The surface this nanobody comes to cover is made of several beta strands and the helices and loops around them. It belongs to an archaeal nucleotidyltransferase domain-containing protein. Every structure and binding effect described here is predicted by computation, and none has been measured in a laboratory.

The target sequence is: MQIIRDTVINEARKEGVKVKDIILFGSRARGDYKEDSDWDLLIVVGSSPDRESVRRLQYRIYRALSRNRIYCDIIVVSEEYYVKYKNIVGTIAYYAHQEGKRVE

The starting nanobody sequence is: EVQLVESGGGVVQPGGSLRLSCAASGFTLGRYPMYWYRQAAGIERELIATIYGKNRTYYVDSVKGRFTISRDNSENTMYLQMNSLRAEDTGLYYCARMDPVAGEPDYWGQGTLVTVSS

Predicted starting complex, target first:
């Protein structure tokens, strides 16, 4: 958990992207993962970053975590989207909100 | 040009099955989270299924166990297999690509009509 948090915040700083929240979700967050289950990370960002910065951030985080043998599907969403959709059933934001654990 | 084209809609009896397709062009479908939505008359579009990452899927409760979202990256196509269809499944079905920054759709197909009636 600490490695994930530190990595996300450090890479976001390098891209000038403000991280508002980090949510671990999916089968590993529920504690019922099987075999080759991966982590799902929802990263909530602010300050309206451009799409290229978000893409670089996703790649940089993926690469940095993989060096520590942590393999994640990384989804980056705006704070505005997360607040709007976290209570709407079927969205990735909803499942992260309902089943996820904040990485603090 | 990013384009999404749905097909496979039609009229089926309750309990029947249908397979919808969403053909993508102008981007690699497997690199984006993708959605299926449906819209019944007089109601807002409802997100019903999501696929992302290494084939991770989510479904709303009303379709869970009956519908299966999948994709074939060699055909750049997403599918929705619909089994045990009910009258309330009637509607216009849309595929959509998720905007990775906003986390909401940025491109939609035109929709394909599914009618479940006796």
């Amino acid at each position: 958990m600490q490695i994930i948090r530190d990595t996300v915040i450090n890479e976001a700083r390098k891209e000038g992207v403000k991280v508002k929240d980090i949510i671990l979700f999916g089968s590993r967050a529920r504690g019922d993962y099987k075999e080759d289950s991966d982590w799902d990370l929802l990263i909530v960002v602010g300050s309206s970053p451009d799409r290229e910065s978000v893409r670089r951030l996703q790649y940089r985080i993926y690469r940095a975590l993989s060096r520590n043998r942590i393999y994640c599907d990384i989804i980056v969403v705006s704070e505005e989207y997360y607040v709007k959709y976290k209570n709407i059933v079927g969205t990735i934001a909803y499942y992260a909100h309902q089943e996820g654990k904040r990485v603090e | 040009e990013v384009q999404l084209v749905e097909s496979g809609g039609g009229v089926v009896q309750p309990g029947g099955s249908l397979r919808l397709s969403c053909a993508a062009s102008g981007f690699t479908l497997g690199r984006y989270p993708m959605y299926w939505y449906r819209q019944a008359a007089g109601i807002e579009r409802e997100l019903i299924a999501t696929i992302y990452g290494k084939n991770r899927t989510y479904y709303v409760d009303s379709v869970k166990g009956r519908f299966t979202i999948s994709r074939d990256n060699s055909e750049n196509t997403m599918y929705l297999q619909m089994n045990s269809l009910r009258a309330e499944d009637t509607g216009l079905y849309y595929c959509a690509r998720m905007d990775p920054v906003a986390g909401e759709p940025d491109y939609w197909g035109q929709g394909t009509l599914v009618t479940v009636s006796s």

Residues are numbered sequentially along each chain, without an antibody numbering scheme. Each mutant is built on and compared with the reference, meaning the best design so far, and all substitutions are in the binder.

The starting design has no reliable docked position, so Tyr35 in CDR1 and Lys54 in CDR2 have no assignable partners. Should a mutant carrying Y35N and K54N be considered a downgrade? Yes, a predicted downgrade, and the start remains the reference. The mutant finds no convincing position either, so contacts cannot explain the result.

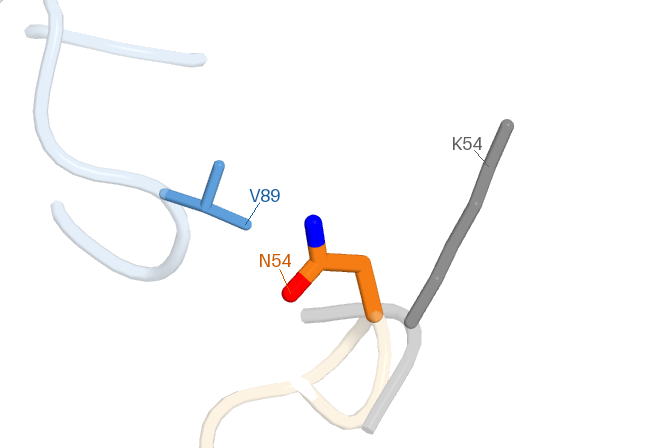
K54N near target Val89, with the old binder laid onto the new pose, the old side chain in gray, the new one in orange and the target in blue. In every panel, a dashed line is a polar contact in that particular model; the discussion ignores those that don't recur across predictions.

Gly103 in CDR3 likewise has no dependable contacts. How does G103N change binding? It erodes predicted binding and is dropped. The binder's placement stays uncertain, which leaves the cause open.

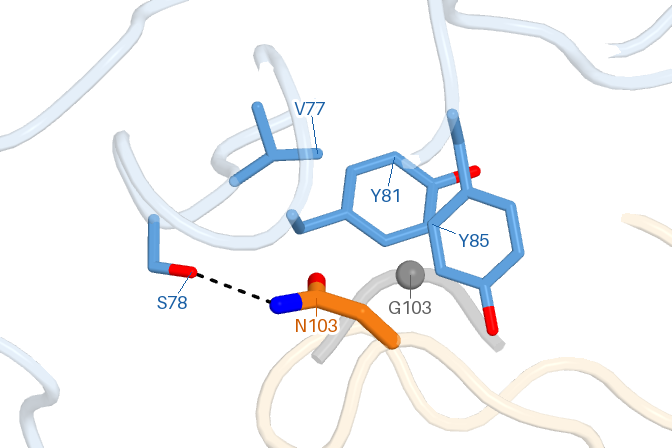
G103N with target Val77, Ser78, Tyr81 and Tyr85.

Pro33 lies in CDR1, also without known partners. Is P33L a good idea or a bad one for binding? A good idea: predicted affinity rises, and this mutant becomes the reference. The binder now takes a well-defined position, with Leu33 against target Ile75 and Ile92. Leucine reaches farther than proline and probably anchors the loop on this hydrophobic patch.

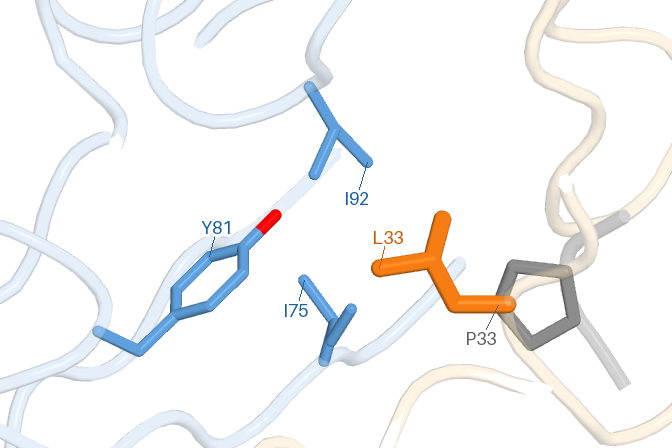
P33L with target Ile75, Tyr81 and Ile92.

Thr50 in CDR2 hydrogen-bonds to the backbone of target Gly90. Say we introduce T50K: gain, loss, or no real change? A large predicted loss, so threonine stays. The mutant no longer docks convincingly. A long, charged lysine probably cannot fit where a short hydroxyl-bearing side chain meets the target's main chain.

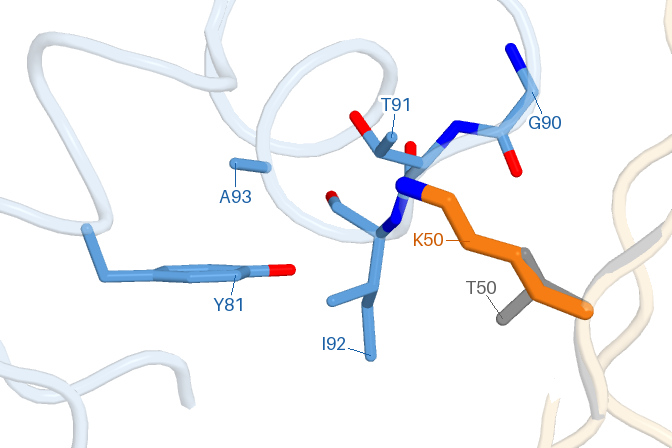
T50K laid onto the earlier design's pose, with target Tyr81, Gly90, Thr91 and Ile92.

Pro100 in CDR3 rests on target Val77, and its backbone hydrogen-bonds with target Ser78. Is it true that P100T would leave binding unaffected? No, predicted binding rises sharply, making this the new reference. Thr100 keeps those contacts, adds a hydrogen bond to the backbone of target Val76 and touches target Tyr81. Elsewhere, binder Leu33 also reaches Tyr81, and the backbone of binder Gly103 bonds to target Lys84. The likely advantage is that threonine can donate a hydrogen bond to the target strand, which proline cannot.

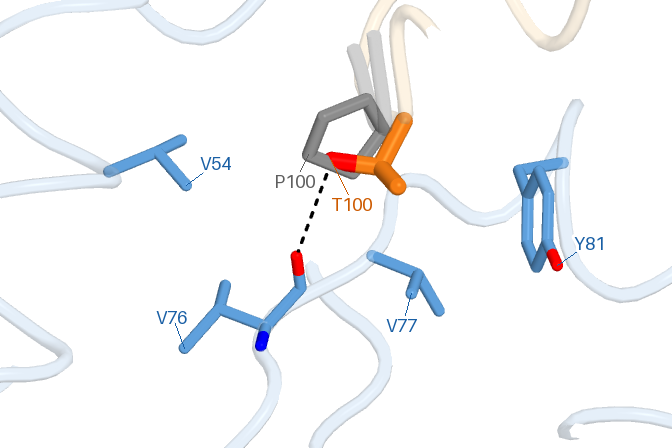
P100T with target Val54, Val76, Val77 and Tyr81.

Tyr35 in CDR1 now hydrogen-bonds to target Tyr81. Does Y35F count as a downgrade? Yes, the prediction is a downgrade, and tyrosine is retained. Phe35 makes no lasting contact. Binder Asp99 gains packing against target Arg51, while binder Arg56 loses its salt bridge to target Asp38. Since the substitution removes only a hydroxyl, that group's hydrogen bond seems to be what makes the position useful.

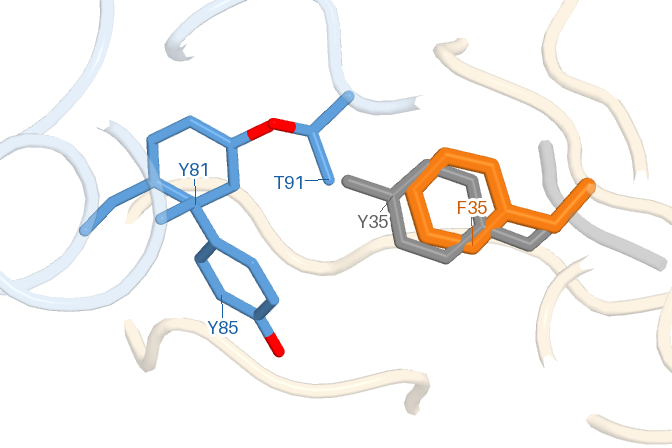
Y35F with target Tyr81, Tyr85 and Thr91.

Tyr52 in CDR2 lies against target Ile75 and Ile92, while Ala102 in CDR3 only grazes target Arg51. What do Y52L and A102W together do to binding? They erode it severely in the prediction, and neither is kept. Leu52 touches target Asp40 and Ile75 but not Ile92, Trp102 leans on Arg51, and the whole binder shifts. Its framework Leu47 gains target Thr91, but its Leu33 loses target Tyr81, its Tyr58 loses target Gly90, and its Arg56 loses a salt bridge to target Asp73. Either the missing ring at 52 or the added bulk at 102 could be responsible.

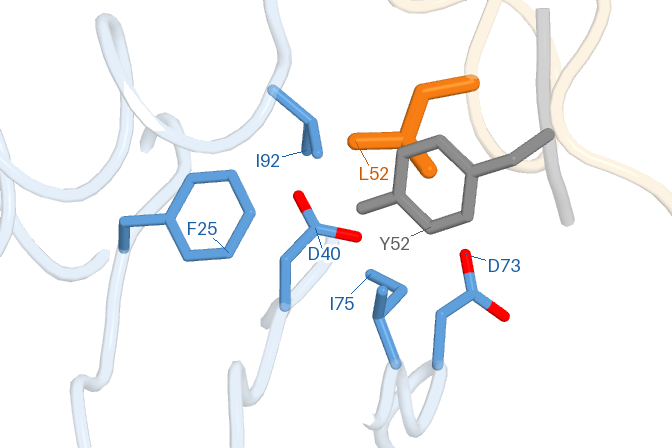
Y52L with target Phe25, Asp40, Asp73, Ile75 and Ile92.

Gly103 in CDR3 now hydrogen-bonds through its backbone to target Lys84 and Tyr85. G103A: good idea or bad? Good, as computed affinity rises, and Ala103 joins the reference. The backbone bonds persist, and the alanine nestles against target Glu80 and Tyr81, although binder Thr100 lets go of Tyr81. The methyl group plausibly fills a small gap beside the helix and may also steady the loop.

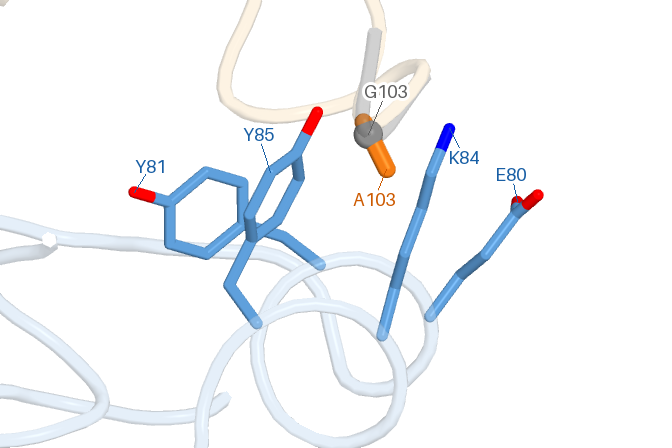
G103A with target Glu80, Tyr81, Lys84 and Tyr85.

Tyr58 in CDR2 covers target Gly90, Ile92 and Tyr95. Suppose we make Y58W: gain, loss, or no real change? A large loss in modelled binding, so the reference stands. Trp58 retains Gly90 and Tyr95 and even hydrogen-bonds to the latter, and binder Thr100 regains target Tyr81. However, the tryptophan misses Ile92, which suggests that the larger ring fits this hydrophobic spot poorly and that the new bond does not compensate.

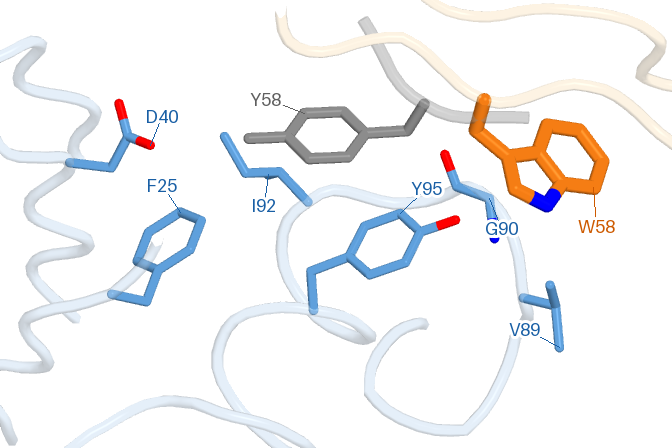
Y58W with target Val89, Gly90, Ile92 and Tyr95.

Ala103 in CDR3 touches target Glu80 and Tyr81, with backbone bonds to target Lys84 and Tyr85. Would A103V leave binding unaffected? No, binding is expected to drop, and alanine stays. Val103 keeps the backbone bonds and Glu80 but loses Tyr81. A branched side chain is probably too bulky to settle where a methyl group fits.

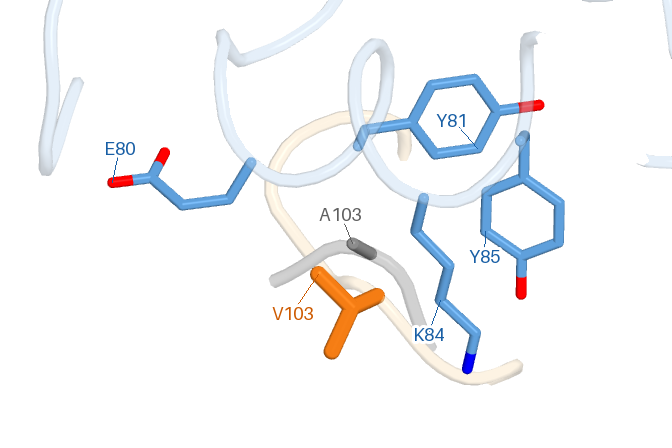
A103V with target Glu80, Tyr81, Lys84 and Tyr85.

Arg56 in CDR2 forms salt bridges with target Asp38, Asp40 and Asp73. Val101 in CDR3 sits against target Pro49 and Arg51, its backbone bonded to target Ser78. Is the mutant with R56Y and V101T a downgrade? Yes, a large predicted one, and it is discarded. Tyr56 trades the salt bridges for packing against target Phe25, Asp40 and Ile92 and a hydrogen bond to Asp40. Thr101 keeps only the backbone bond. Target Arg51 now pairs with binder Asp106 but also lies near the like-charged binder Arg97. Lost nonpolar contact at 101 is a plausible cause, though its effect cannot be separated from the change at 56.

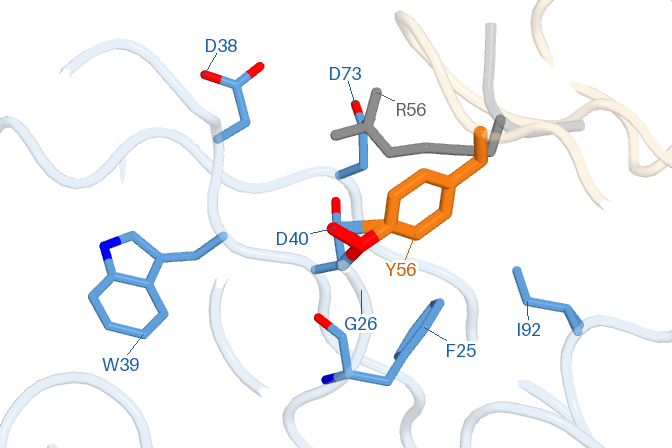
R56Y with target Phe25, Asp38, Asp40, Asp73 and Ile92.

The backbone of Lys54 in CDR2 hydrogen-bonds to target Asp73, and Asp99 in CDR3 forms a salt bridge with target Arg51. How do K54Y and D99P change binding? They weaken predicted binding greatly, and both are left behind. Tyr54 merely rests on Asp73, and Pro99 has no stable partner. Binder Tyr58 and Val60 pick up target Asp40 and Val89, respectively, but binder Tyr52 loses packing with target Ile74, Tyr58 leaves target Gly90, and binder Thr100 loses a bond to target Ser78. Proline may distort CDR3 as well as remove its charge pair, although either substitution could contribute.

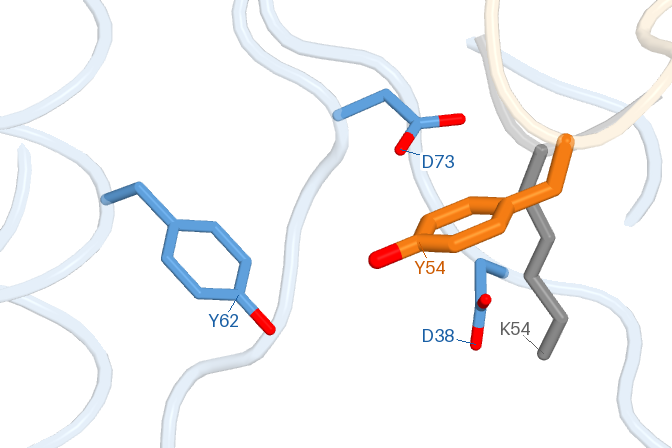
K54Y with target Asp38, Tyr62 and Asp73.

Ala102 in CDR3 just brushes target Arg51 and Glu80. Is A102R a good idea or a bad one? Neither, really: predicted binding holds steady, and the reference is unchanged. Arg102 hardly meets Glu80 and forms no salt bridge. Target Arg51 gains both an attractive neighbor, binder Asp106, and a repulsive one, binder Arg97. Position 102 appears to offer arginine little to grip.

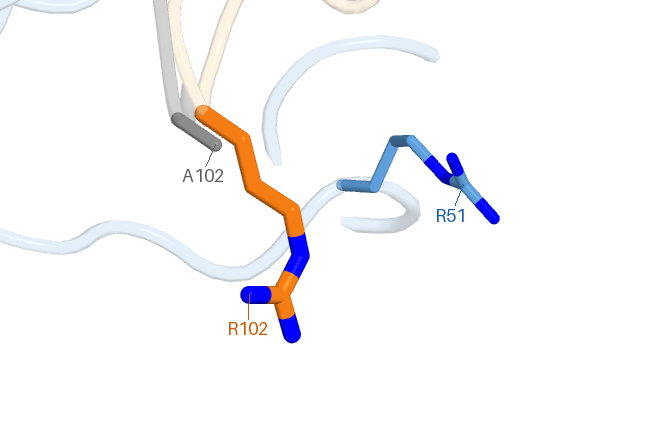
A102R with target Arg51.

Leu33 in CDR1 is tucked against target Ile75, Tyr81 and Ile92. If we introduce L33R, is there a gain, a loss, or no real change? A large computed loss, so leucine remains. The binder no longer has a trustworthy placement, probably because burying a long, charged side chain among these nonpolar groups is costly.

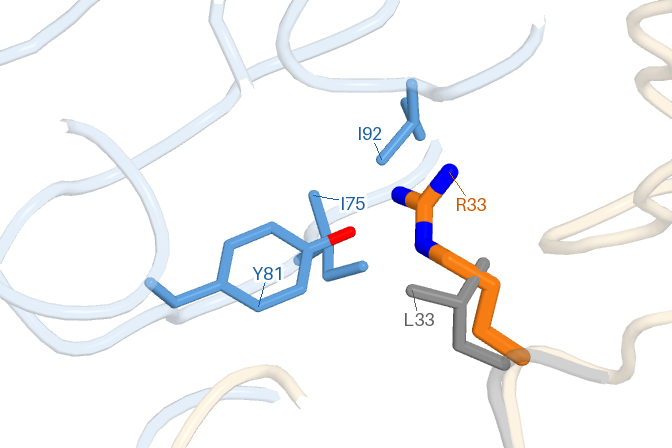
L33R laid onto the earlier design's pose, with target Ile75, Tyr81 and Ile92.

Thr100 in CDR3 bonds to the backbone of target Val76, touches target Val77 and makes backbone bonds with target Ser78. Is it true that T100L makes no difference? No, predicted binding drops, and threonine is kept. Leu100 contacts target Ile75, Val77 and Tyr81 and preserves the Ser78 bonds. The Val76 bond disappears, as does that between binder Lys54 and target Asp73. Extra packing seems a poor exchange for a polar match to the strand.

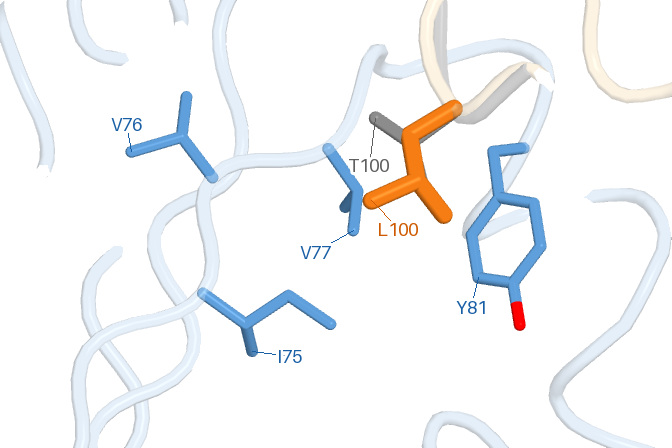
T100L with target Ile75, Val76, Val77 and Tyr81.

Binder Arg56 still pairs with target Asp38, Asp40 and Asp73, and binder Val101 still lies against target Pro49 and Arg51. Should R56H with V101I be considered a downgrade? No, it is a predicted upgrade, and both enter the reference. His56 meets target Phe25, Asp40 and Ile92 and hydrogen-bonds to Asp40. Ile101 keeps valine's contacts and extends its packing to target Val54 and Ser78, while binder Tyr32 loses a hydrogen bond to target Arg55. Histidine has the same partners that tyrosine had at 56, so fuller hydrophobic packing at 101 is a tempting explanation. The smaller ring at 56 may also fit better, and neither substitution is tested alone.

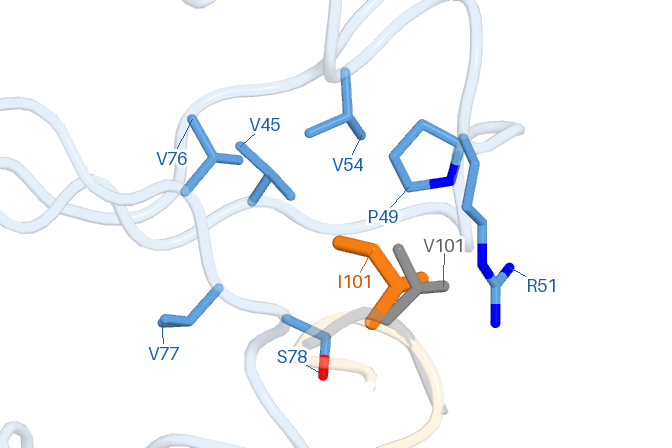
V101I with target Pro49, Arg51, Val54 and Ser78.

In CDR2, His56 contacts target Phe25, Asp40 and Ile92, and Tyr58 contacts target Gly90, Ile92 and Tyr95. What do H56R and Y58M do to binding? They erode modelled binding, and the reference holds. Arg56 recovers its salt bridges but gives up Phe25 and Ile92, while Met58 keeps tyrosine's partners and adds target Thr91. Binder Tyr52 gains a bond to target Asp40 but loses its packing and hydrogen bond with target Ile74, and binder Leu33 leaves Ile92. Loosening around the hydrophobic patch may outweigh the restored charge pairs, though the blame cannot be divided between the substitutions.

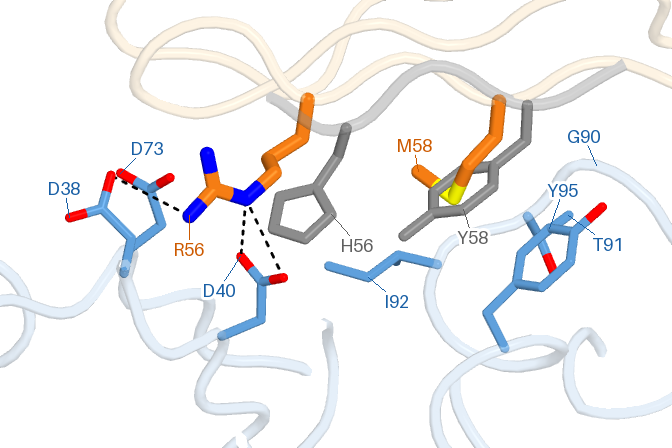
H56R and Y58M with target Asp38, Asp40, Asp73, Gly90, Thr91, Ile92 and Tyr95.

Thr50 in CDR2 still hydrogen-bonds to the backbone of target Gly90. T50S: good idea or bad? Neither, since predicted binding is about the same, and threonine stays. Ser50 makes the same bond, suggesting that the hydroxyl matters more than the methyl group.

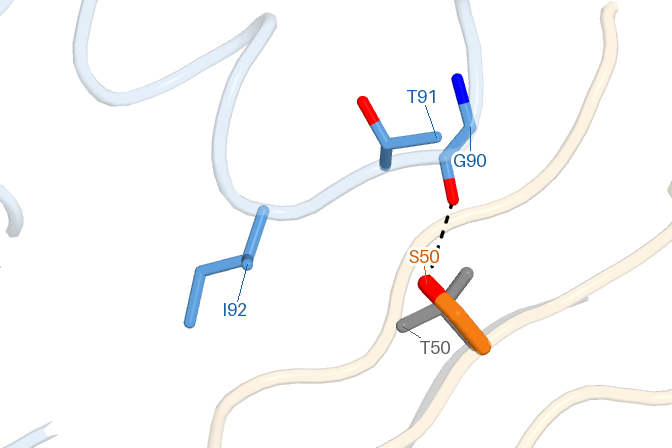
T50S with target Gly90, Thr91 and Ile92.

Tyr59 in CDR2 only skims target Val89, Gly90 and Tyr95. Say we make Y59R: gain, loss, or no real change? No real change is predicted, and the substitution is not adopted. Arg59 has only glancing contact with Gly90 and Tyr95, consistent with a position at the rim of the interface.

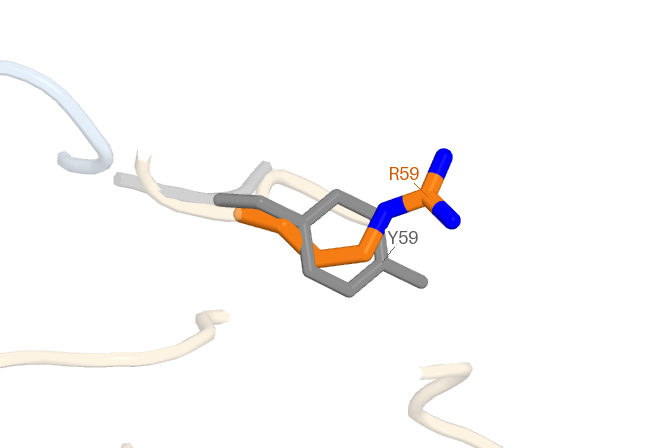
Y59R, with no target residue close enough to be drawn.

The best design overall carries P33L, R56H, P100T, V101I and G103A. It has a confidently modelled interface and is predicted to bind far better than the start.

Its sequence is: EVQLVESGGGVVQPGGSLRLSCAASGFTLGRYLMYWYRQAAGIERELIATIYGKNHTYYVDSVKGRFTISRDNSENTMYLQMNSLRAEDTGLYYCARMDTIAAEPDYWGQGTLVTVSS

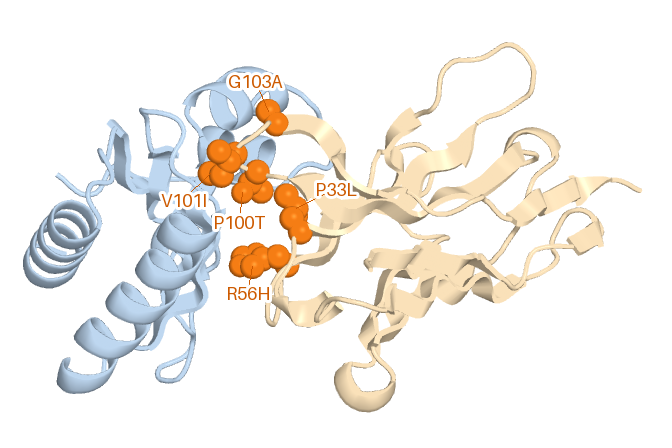
The whole final complex, with the target in pale blue, the binder in pale orange and the side chains that differ from the start as orange spheres.

The predictions favor a binder that covers the target's hydrophobic patch around Ile75 and Ile92, using leucine at binder position 33 and tyrosines at 52 and 58. Beside that patch they favor well-placed hydroxyls: tyrosine at 35 for target Tyr81, threonine or serine at 50 for the backbone of target Gly90, and threonine at 100 for the target strand from Val76 to Ser78. Alanine at 103 suits the neighboring helix better than glycine or valine does. Histidine at 56 and isoleucine at 101 are favored as a pair, even at the cost of salt bridges, and the best design retains Asp99 opposite target Arg51.

The predictions argue against long, charged side chains at binder positions 33 and 50, removing the hydroxyl at 35 or 100, and extra bulk at 58 or 103. Arginine is tolerated at the peripheral positions 59 and 102 but brings no predicted benefit.